# Editing a nanobody against a peptidylprolyl isomerase

A tryptophan on a helix stands out in this binding site, whose other residues all come from strands and loops. The target is a eukaryotic peptidylprolyl isomerase, and the binder is a nanobody. All structures and binding changes here are computed predictions, not experimental observations.

Target sequence: MGVTKTIIKEGSGEKPKPGQTVVIEYTGWLKDASKSDKKGNKFDSSVGRGDFEVKIGVGQVIRGWDEGVTQMRVGEKATLDISRLNSPGTDSMPSDFGYGARGFPGHIPANADLMFDVELKDLK

Starting nanobody: QVQLQESGGGLVQPGGSLRLSCAASGFILQFFAMSWVRQAPGEGREWVSTINNYEGQTYYADSVKGRFTIARDNVKNTLYLLMDSLKSDDTAVYYCARFDVARGKFTYWGQGTQVTVSS

Modelled complex:
Amino acid sequence: MGVTKTIIKEGSGEKPKPGQTVVIEYTGWLKDASKSDKKGNKFDSSVGRGDFEVKIGVGQVIRGWDEGVTQMRVGEKATLDISRLNSPGTDSMPSDFGYGARGFPGHIPANADLMFDVELKDLK
Amino acid sequence: QVQLQESGGGLVQPGGSLRLSCAASGFILQFFAMSWVRQAPGEGREWVSTINNYEGQTYYADSVKGRFTIARDNVKNTLYLLMDSLKSDDTAVYYCARFDVARGKFTYWGQGTQVTVSS
């Protein structure tokens, strides 16, 4: 279980199918469990720069988005909590859903757990 | 089309300074986190610095902290790297790059500009 979705605003449309192009708006934070909403340092946002378009469910985005966004309906806004998976005998699963054990220095720390707000605006 | 064009490299003595430029076209630079990454001959790529797109916060590799400054000019749509107190270890091709948060990788790169620090 690498991603948990919490609805902020319900959508009324269809869910994306794998391979379908989604039109989304997002903001991303490092997860900070000390915060009530778990949103720590903001590291990126598409707000104000035009919507992001990508094929979903087919490995063109980080795994947490592929799994989280395909659960959303058009018009829905949700928080995706992309956290490390705990499984017996392994501690590497968050890298399968986010940016991995290496991270991106100065931008995304290694093994970062992530919070994203995502709005699914349209399907193409 | 998204394009990045670096310039401003050259030959400089140790202790010298340079300003690198990266002209961006096809997108509004201030809306994206932007990075400088360098590659010395025969080495892998090494991240140098990032300026984020939210509040313009800046980040530096330990090897350049206190000597390099990343900046941007939103009017000219241009990213800069101001390099002071240059050392021979800074010799590399310098690239500007745009990080793609959704895809989890740098998806756009410039062609690079050579910086050579030698006496």

Numbering runs sequentially along each chain, without an antibody scheme. Each round edits the template, meaning the best design so far.

## Round 1: N53I/V101R

What do isoleucine in CDR2 and arginine in CDR3 do for the starting nanobody?

Result: N53I/V101R ranks worse and is dropped. Neither design can be placed reliably on the target, so contacts offer no explanation.

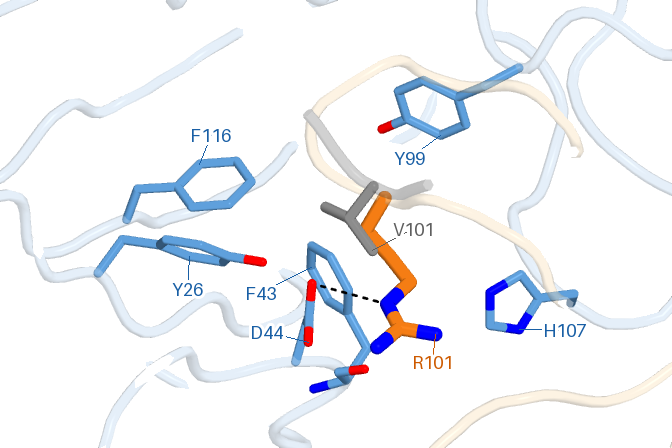
V101R, with the old side chain gray, the new one orange, and target residues including F43, D44 and H107 blue. Here and below, any dashes link polar atoms that lie close in one sampled model; a bond that most other predictions lack is treated as absent in the text.

## Round 2: V101F

How does phenylalanine fare at binder position 101 in CDR3?

Result: V101F is predicted to strengthen binding and enters the template. A well-defined pose appears, with the ring against target F43, D44, F104, H107 and I108 and the residue's backbone hydrogen-bonded to target Y99. A broad ring plausibly fills this largely aromatic patch better than valine.

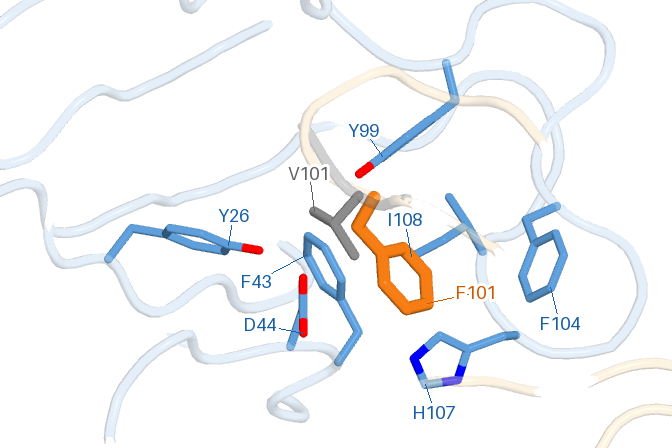
V101F with target F43, Y99, F104 and H107.

## Round 3: F101I

What happens when that ring becomes isoleucine?

Result: F101I ranks far worse, so binder F101 stays. The defined pose is lost, suggesting that hydrophobicity alone is insufficient here.

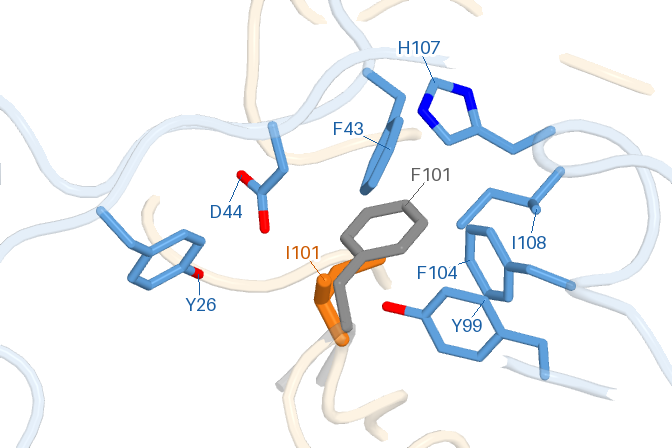
F101I with target F43, H107 and I108.

## Round 4: F32E/F101R

What follows from exchanging rings in CDR1 and CDR3 for charged side chains?

Result: F32E/F101R underperforms badly in silico and is discarded. In the template, binder F32 rests against target R49 and binder F101 occupies the aromatic patch. The variant has no dependable pose, and either edit could be responsible.

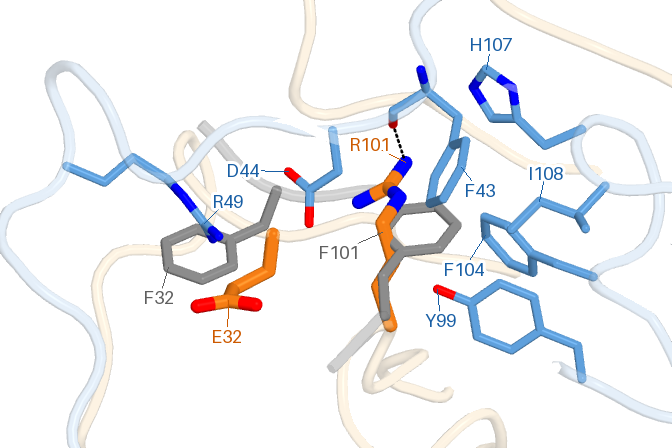
F32E/F101R with target F43, D44 and R49.

## Round 5: Y59N

How does a smaller polar residue compare with this CDR2 tyrosine?

Result: Y59N ranks about level, and the template stands. Like tyrosine, asparagine touches target G106 and hydrogen-bonds to its backbone, so the ring seems dispensable.

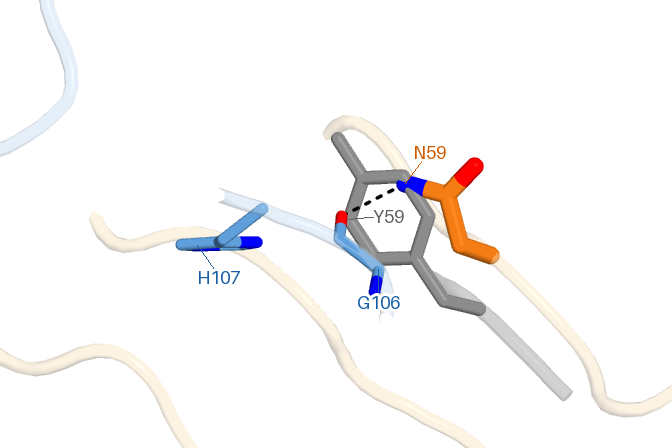
Y59N with target G106 and H107.

## Round 6: G104T

What is the effect of threonine in place of a CDR3 glycine?

Result: G104T is predicted to weaken binding and is set aside. Glycine only grazes target I62 and Y99, whereas threonine sits against target Y99. Added contact does not explain the loss, though a branched side chain may strain the loop.

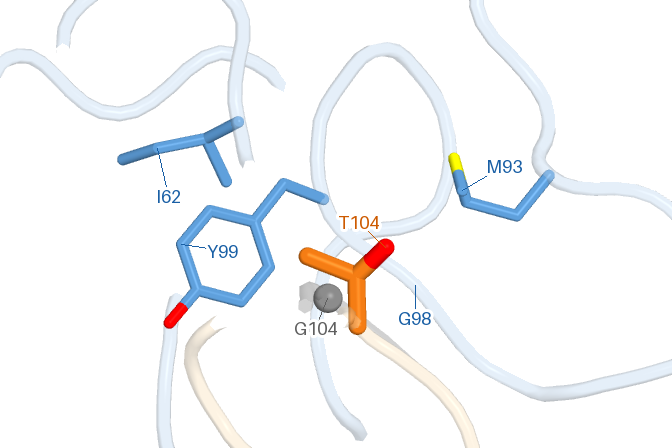
G104T with target I62, M93 and Y99.

## Round 7: F101W

How does a larger ring do at binder position 101?

Result: Predicted binding hardly changes with F101W, and phenylalanine remains. Tryptophan covers the same patch and hydrogen-bonds to the target F43 backbone, as binder N52 now does. Hydrogen bonds to target Y99 and G106 disappear, perhaps offsetting these gains.

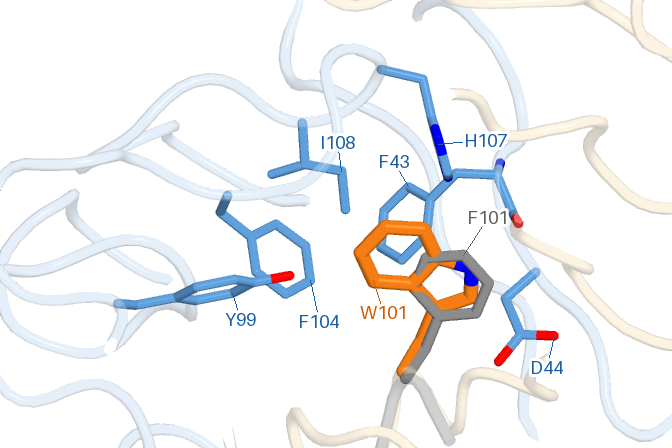
F101W with target F43, Y99 and H107.

## Round 8: Y59T

What does threonine do at binder position 59?

Result: Y59T roughly ties with the template and is not adopted. Contact with target G106 survives without the hydrogen bond, which therefore appears to matter little.

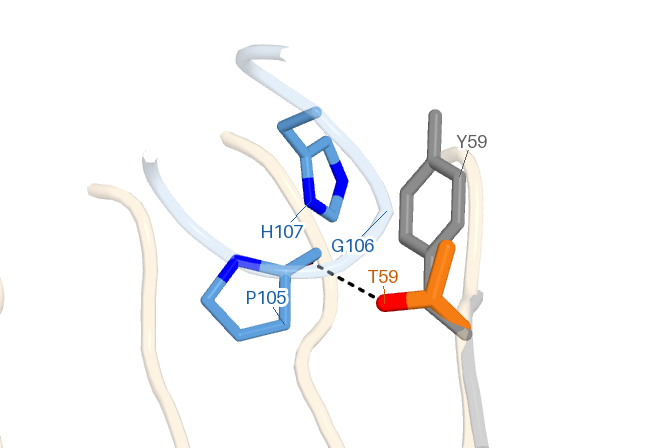
Y59T with target P105, G106 and H107.

## Round 9: F32Y/Y54F

What if CDR1 gains a hydroxyl while CDR2 loses one?

Result: F32Y/Y54F outperforms in silico and becomes the template. Binder Y32 still meets target R49. Binder position 54, which only brushed target S45, now lies along target K42, F43, D44 and S45, and binder Y59 reaches target H107. The less polar ring at 54 may settle more easily against this stretch, but neither edit is tested alone.

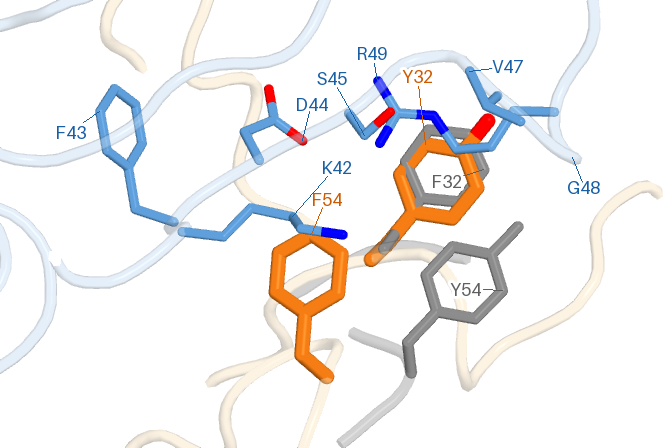
F32Y/Y54F with target K42, F43, S45 and R49.

## Round 10: F31K/A102V

How do lysine in CDR1 and valine in CDR3 fare together?

Result: F31K/A102V ranks better, and both edits carry forward. Binder K31 keeps the contacts with target G48 and R49 and adds a hydrogen bond to the G48 backbone. Binder V102 retains alanine's backbone pairing with target I62 and its contacts with target F52 and W65, while also reaching target Y26 and V61. Fuller occupation of this hydrophobic pocket may help, although the credit cannot be divided. Meanwhile, binder T50 and F101 lose contact with target F104, and binder N52 with target H107.

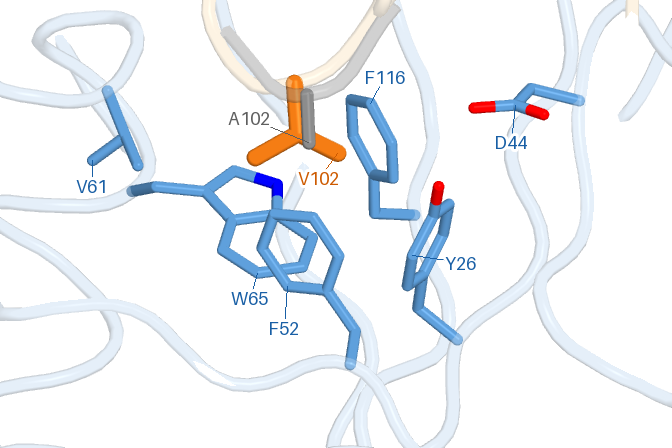
A102V with target Y26, F52, V61 and W65.

## Round 11: S35L/F101L

What comes of placing leucine in both CDR1 and CDR3?

Result: S35L/F101L is predicted to weaken binding greatly, leaving the template unchanged. Binder position 35 has no lasting target contact either way. Binder L101 keeps target F43, H107 and I108 but loses D44, and the nanobody moves, bringing its V37 and R45 against target F97. The missing ring may matter, as may added bulk at 35.

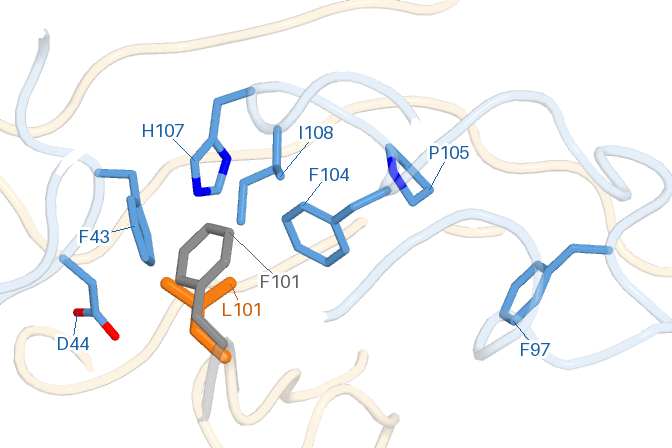
F101L with target F43, D44, H107 and I108.

## Round 12: Y32I/G104R

How does isoleucine in CDR1 combine with arginine in CDR3?

Result: Y32I/G104R ranks far worse and is dropped. Binder I32 still meets target R49. Where glycine skimmed target I62, arginine contacts target I62 and S92 and hydrogen-bonds to the target G59 backbone. However, the binder repositions, its K31 loses the hydrogen bonds to target G48 and R49, and its R98 approaches target R49. Those losses and the repulsion between arginines may outweigh the gains.

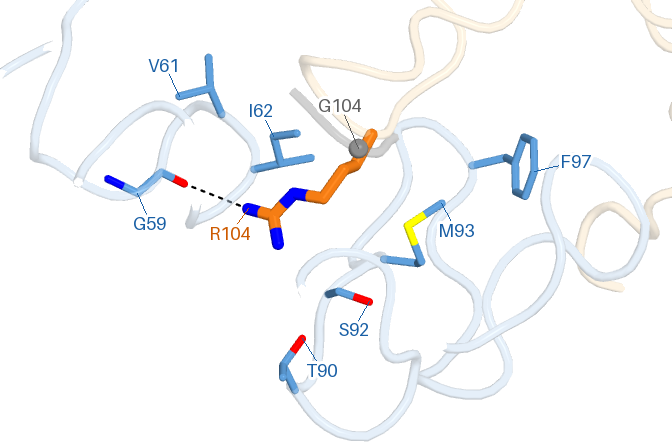
G104R with target G59, I62 and S92.

## Round 13: Y32T/N53T

What do threonines in CDR1 and CDR2 change?

Result: In silico, Y32T/N53T underperforms the template, which stays. Binder T32 keeps target R49, and binder T53 replaces glancing contacts with a hydrogen bond to the target F43 backbone. In the altered pose, binder W109 reaches target F97, but binder K31 loses its bond to target G48 and binder F54 leaves target S45. These disturbances may account for the decline.

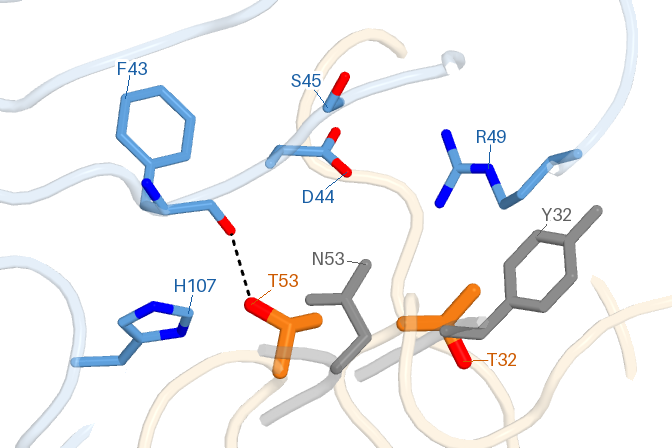
Y32T/N53T with target F43, S45 and R49.

## Round 14: E55G/F101Y

What happens with glycine in CDR2 and tyrosine in CDR3?

Result: E55G/F101Y ranks about the same and is not kept. Neither residue at binder position 55 engages the target consistently. Binder Y101 preserves the ring's contacts, adds target F104 and hydrogen-bonds to target H107. Binder W47 gains target G106, but binder K31 loses its bond to target G48.

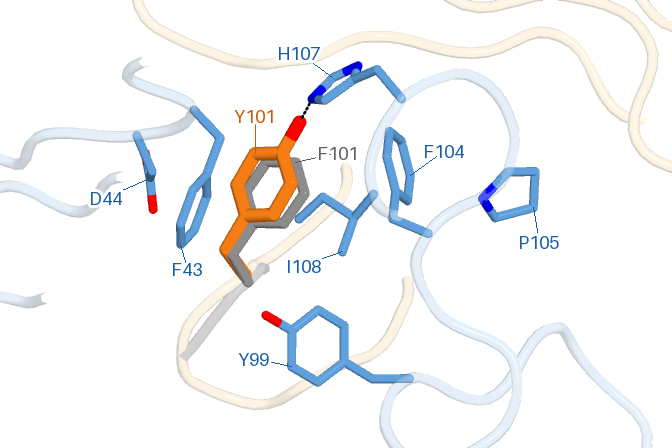
F101Y with target F43, F104 and H107.

## Round 15: F54Q/F101K

How do glutamine and lysine compare with the phenylalanines in CDR2 and CDR3?

Result: A large weakening is predicted for F54Q/F101K, so both rings stay. Of target K42 through S45, binder Q54 retains only F43. Binder K101 hydrogen-bonds to the target F43 backbone but loses target I108. New contacts elsewhere with target F97, Y99 and H107 apparently cannot replace the aromatic packing.

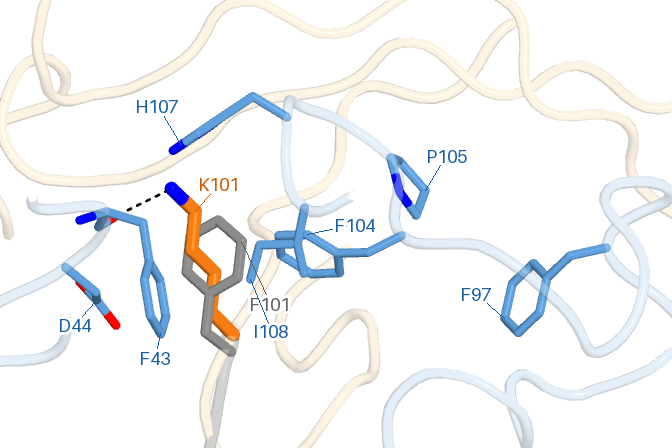
F101K with target F43, D44, H107 and I108.

## Round 16: N53I/G104A

What do isoleucine in CDR2 and alanine in CDR3 do together?

Result: N53I/G104A ranks far better and becomes the template. Like their predecessors, both residues touch the target only lightly: isoleucine at target D44 and S45, alanine at target I62, P94 and Y99. Binder N52 and Q57 gain hydrogen bonds to the backbones of target F43 and K42, respectively. Binder N52 also regains target H107, while binder F54 leaves target S45. The benefit may come indirectly through loop shape, and neither edit can claim it alone.

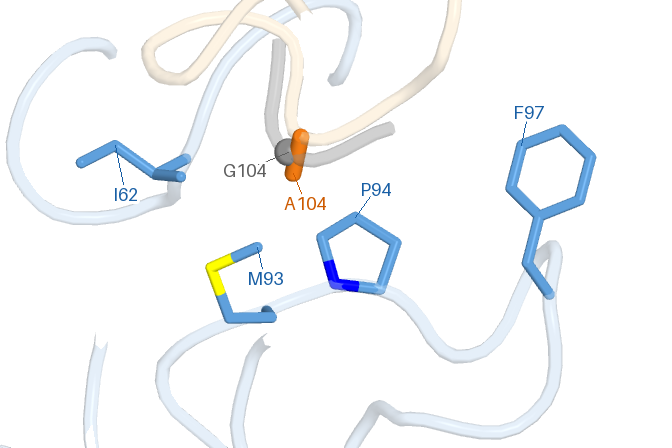
G104A with target I62, M93 and P94.

## Round 17: T50L/F106Y

How do leucine in CDR2 and an added hydroxyl in CDR3 fare?

Result: T50L/F106Y leaves predicted binding essentially unchanged, and the template stands. Binder position 50 loses target F104 and H107, while binder position 106 keeps target F97 but loses F104. The contacts do not explain why this costs so little.

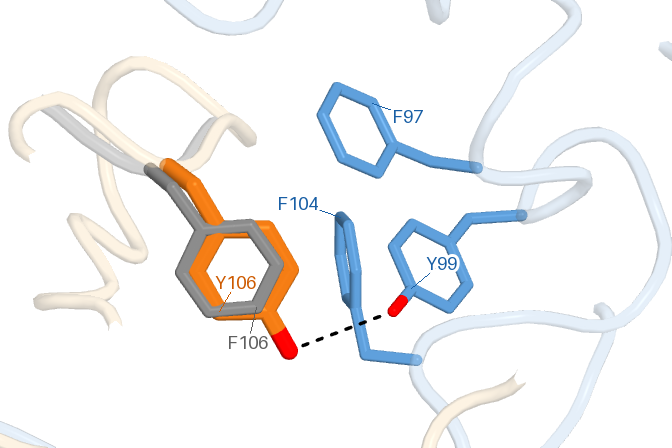
F106Y with target F97, Y99 and F104.

## The resulting design

The best design comes from round 16. It carries F31K/F32Y/N53I/Y54F/V101F/A102V/G104A, ranks far better than the start and has a confidently modelled interface.

Final nanobody: QVQLQESGGGLVQPGGSLRLSCAASGFILQKYAMSWVRQAPGEGREWVSTINIFEGQTYYADSVKGRFTIARDNVKNTLYLLMDSLKSDDTAVYYCARFDFVRAKFTYWGQGTQVTVSS

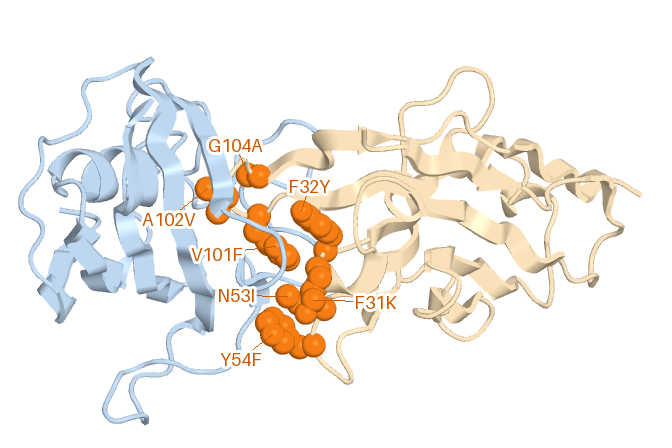
The final complex, with the target pale blue, the binder pale orange and side chains that differ from the start as orange spheres.

## What this target wants

The predictions most clearly favor an aromatic ring at binder position 101, against target F43, D44, H107 and I108. Phenylalanine suffices, and designs with tryptophan or tyrosine rank similarly. Valine and isoleucine do worse, as do the paired edits that put leucine, lysine or arginine there.

The other gains come from pairs, so their lessons are less certain. They favor valine at binder position 102, reaching the hydrophobic pocket at target W65 while its backbone pairs with target I62. They also favor binder F54 along target K42 to D44, binder K31 and an aromatic residue at 32 beside target R49, and binder I53 together with a small alanine at 104. Binder position 59 is tolerant, and 50, 55 and 106 appear to be.

The predictions argue against threonine and possibly arginine at binder position 104, and against removing the ring at 101 or, less certainly, those at 32 and 54. They give no reason to trade those rings for an extra hydrogen bond.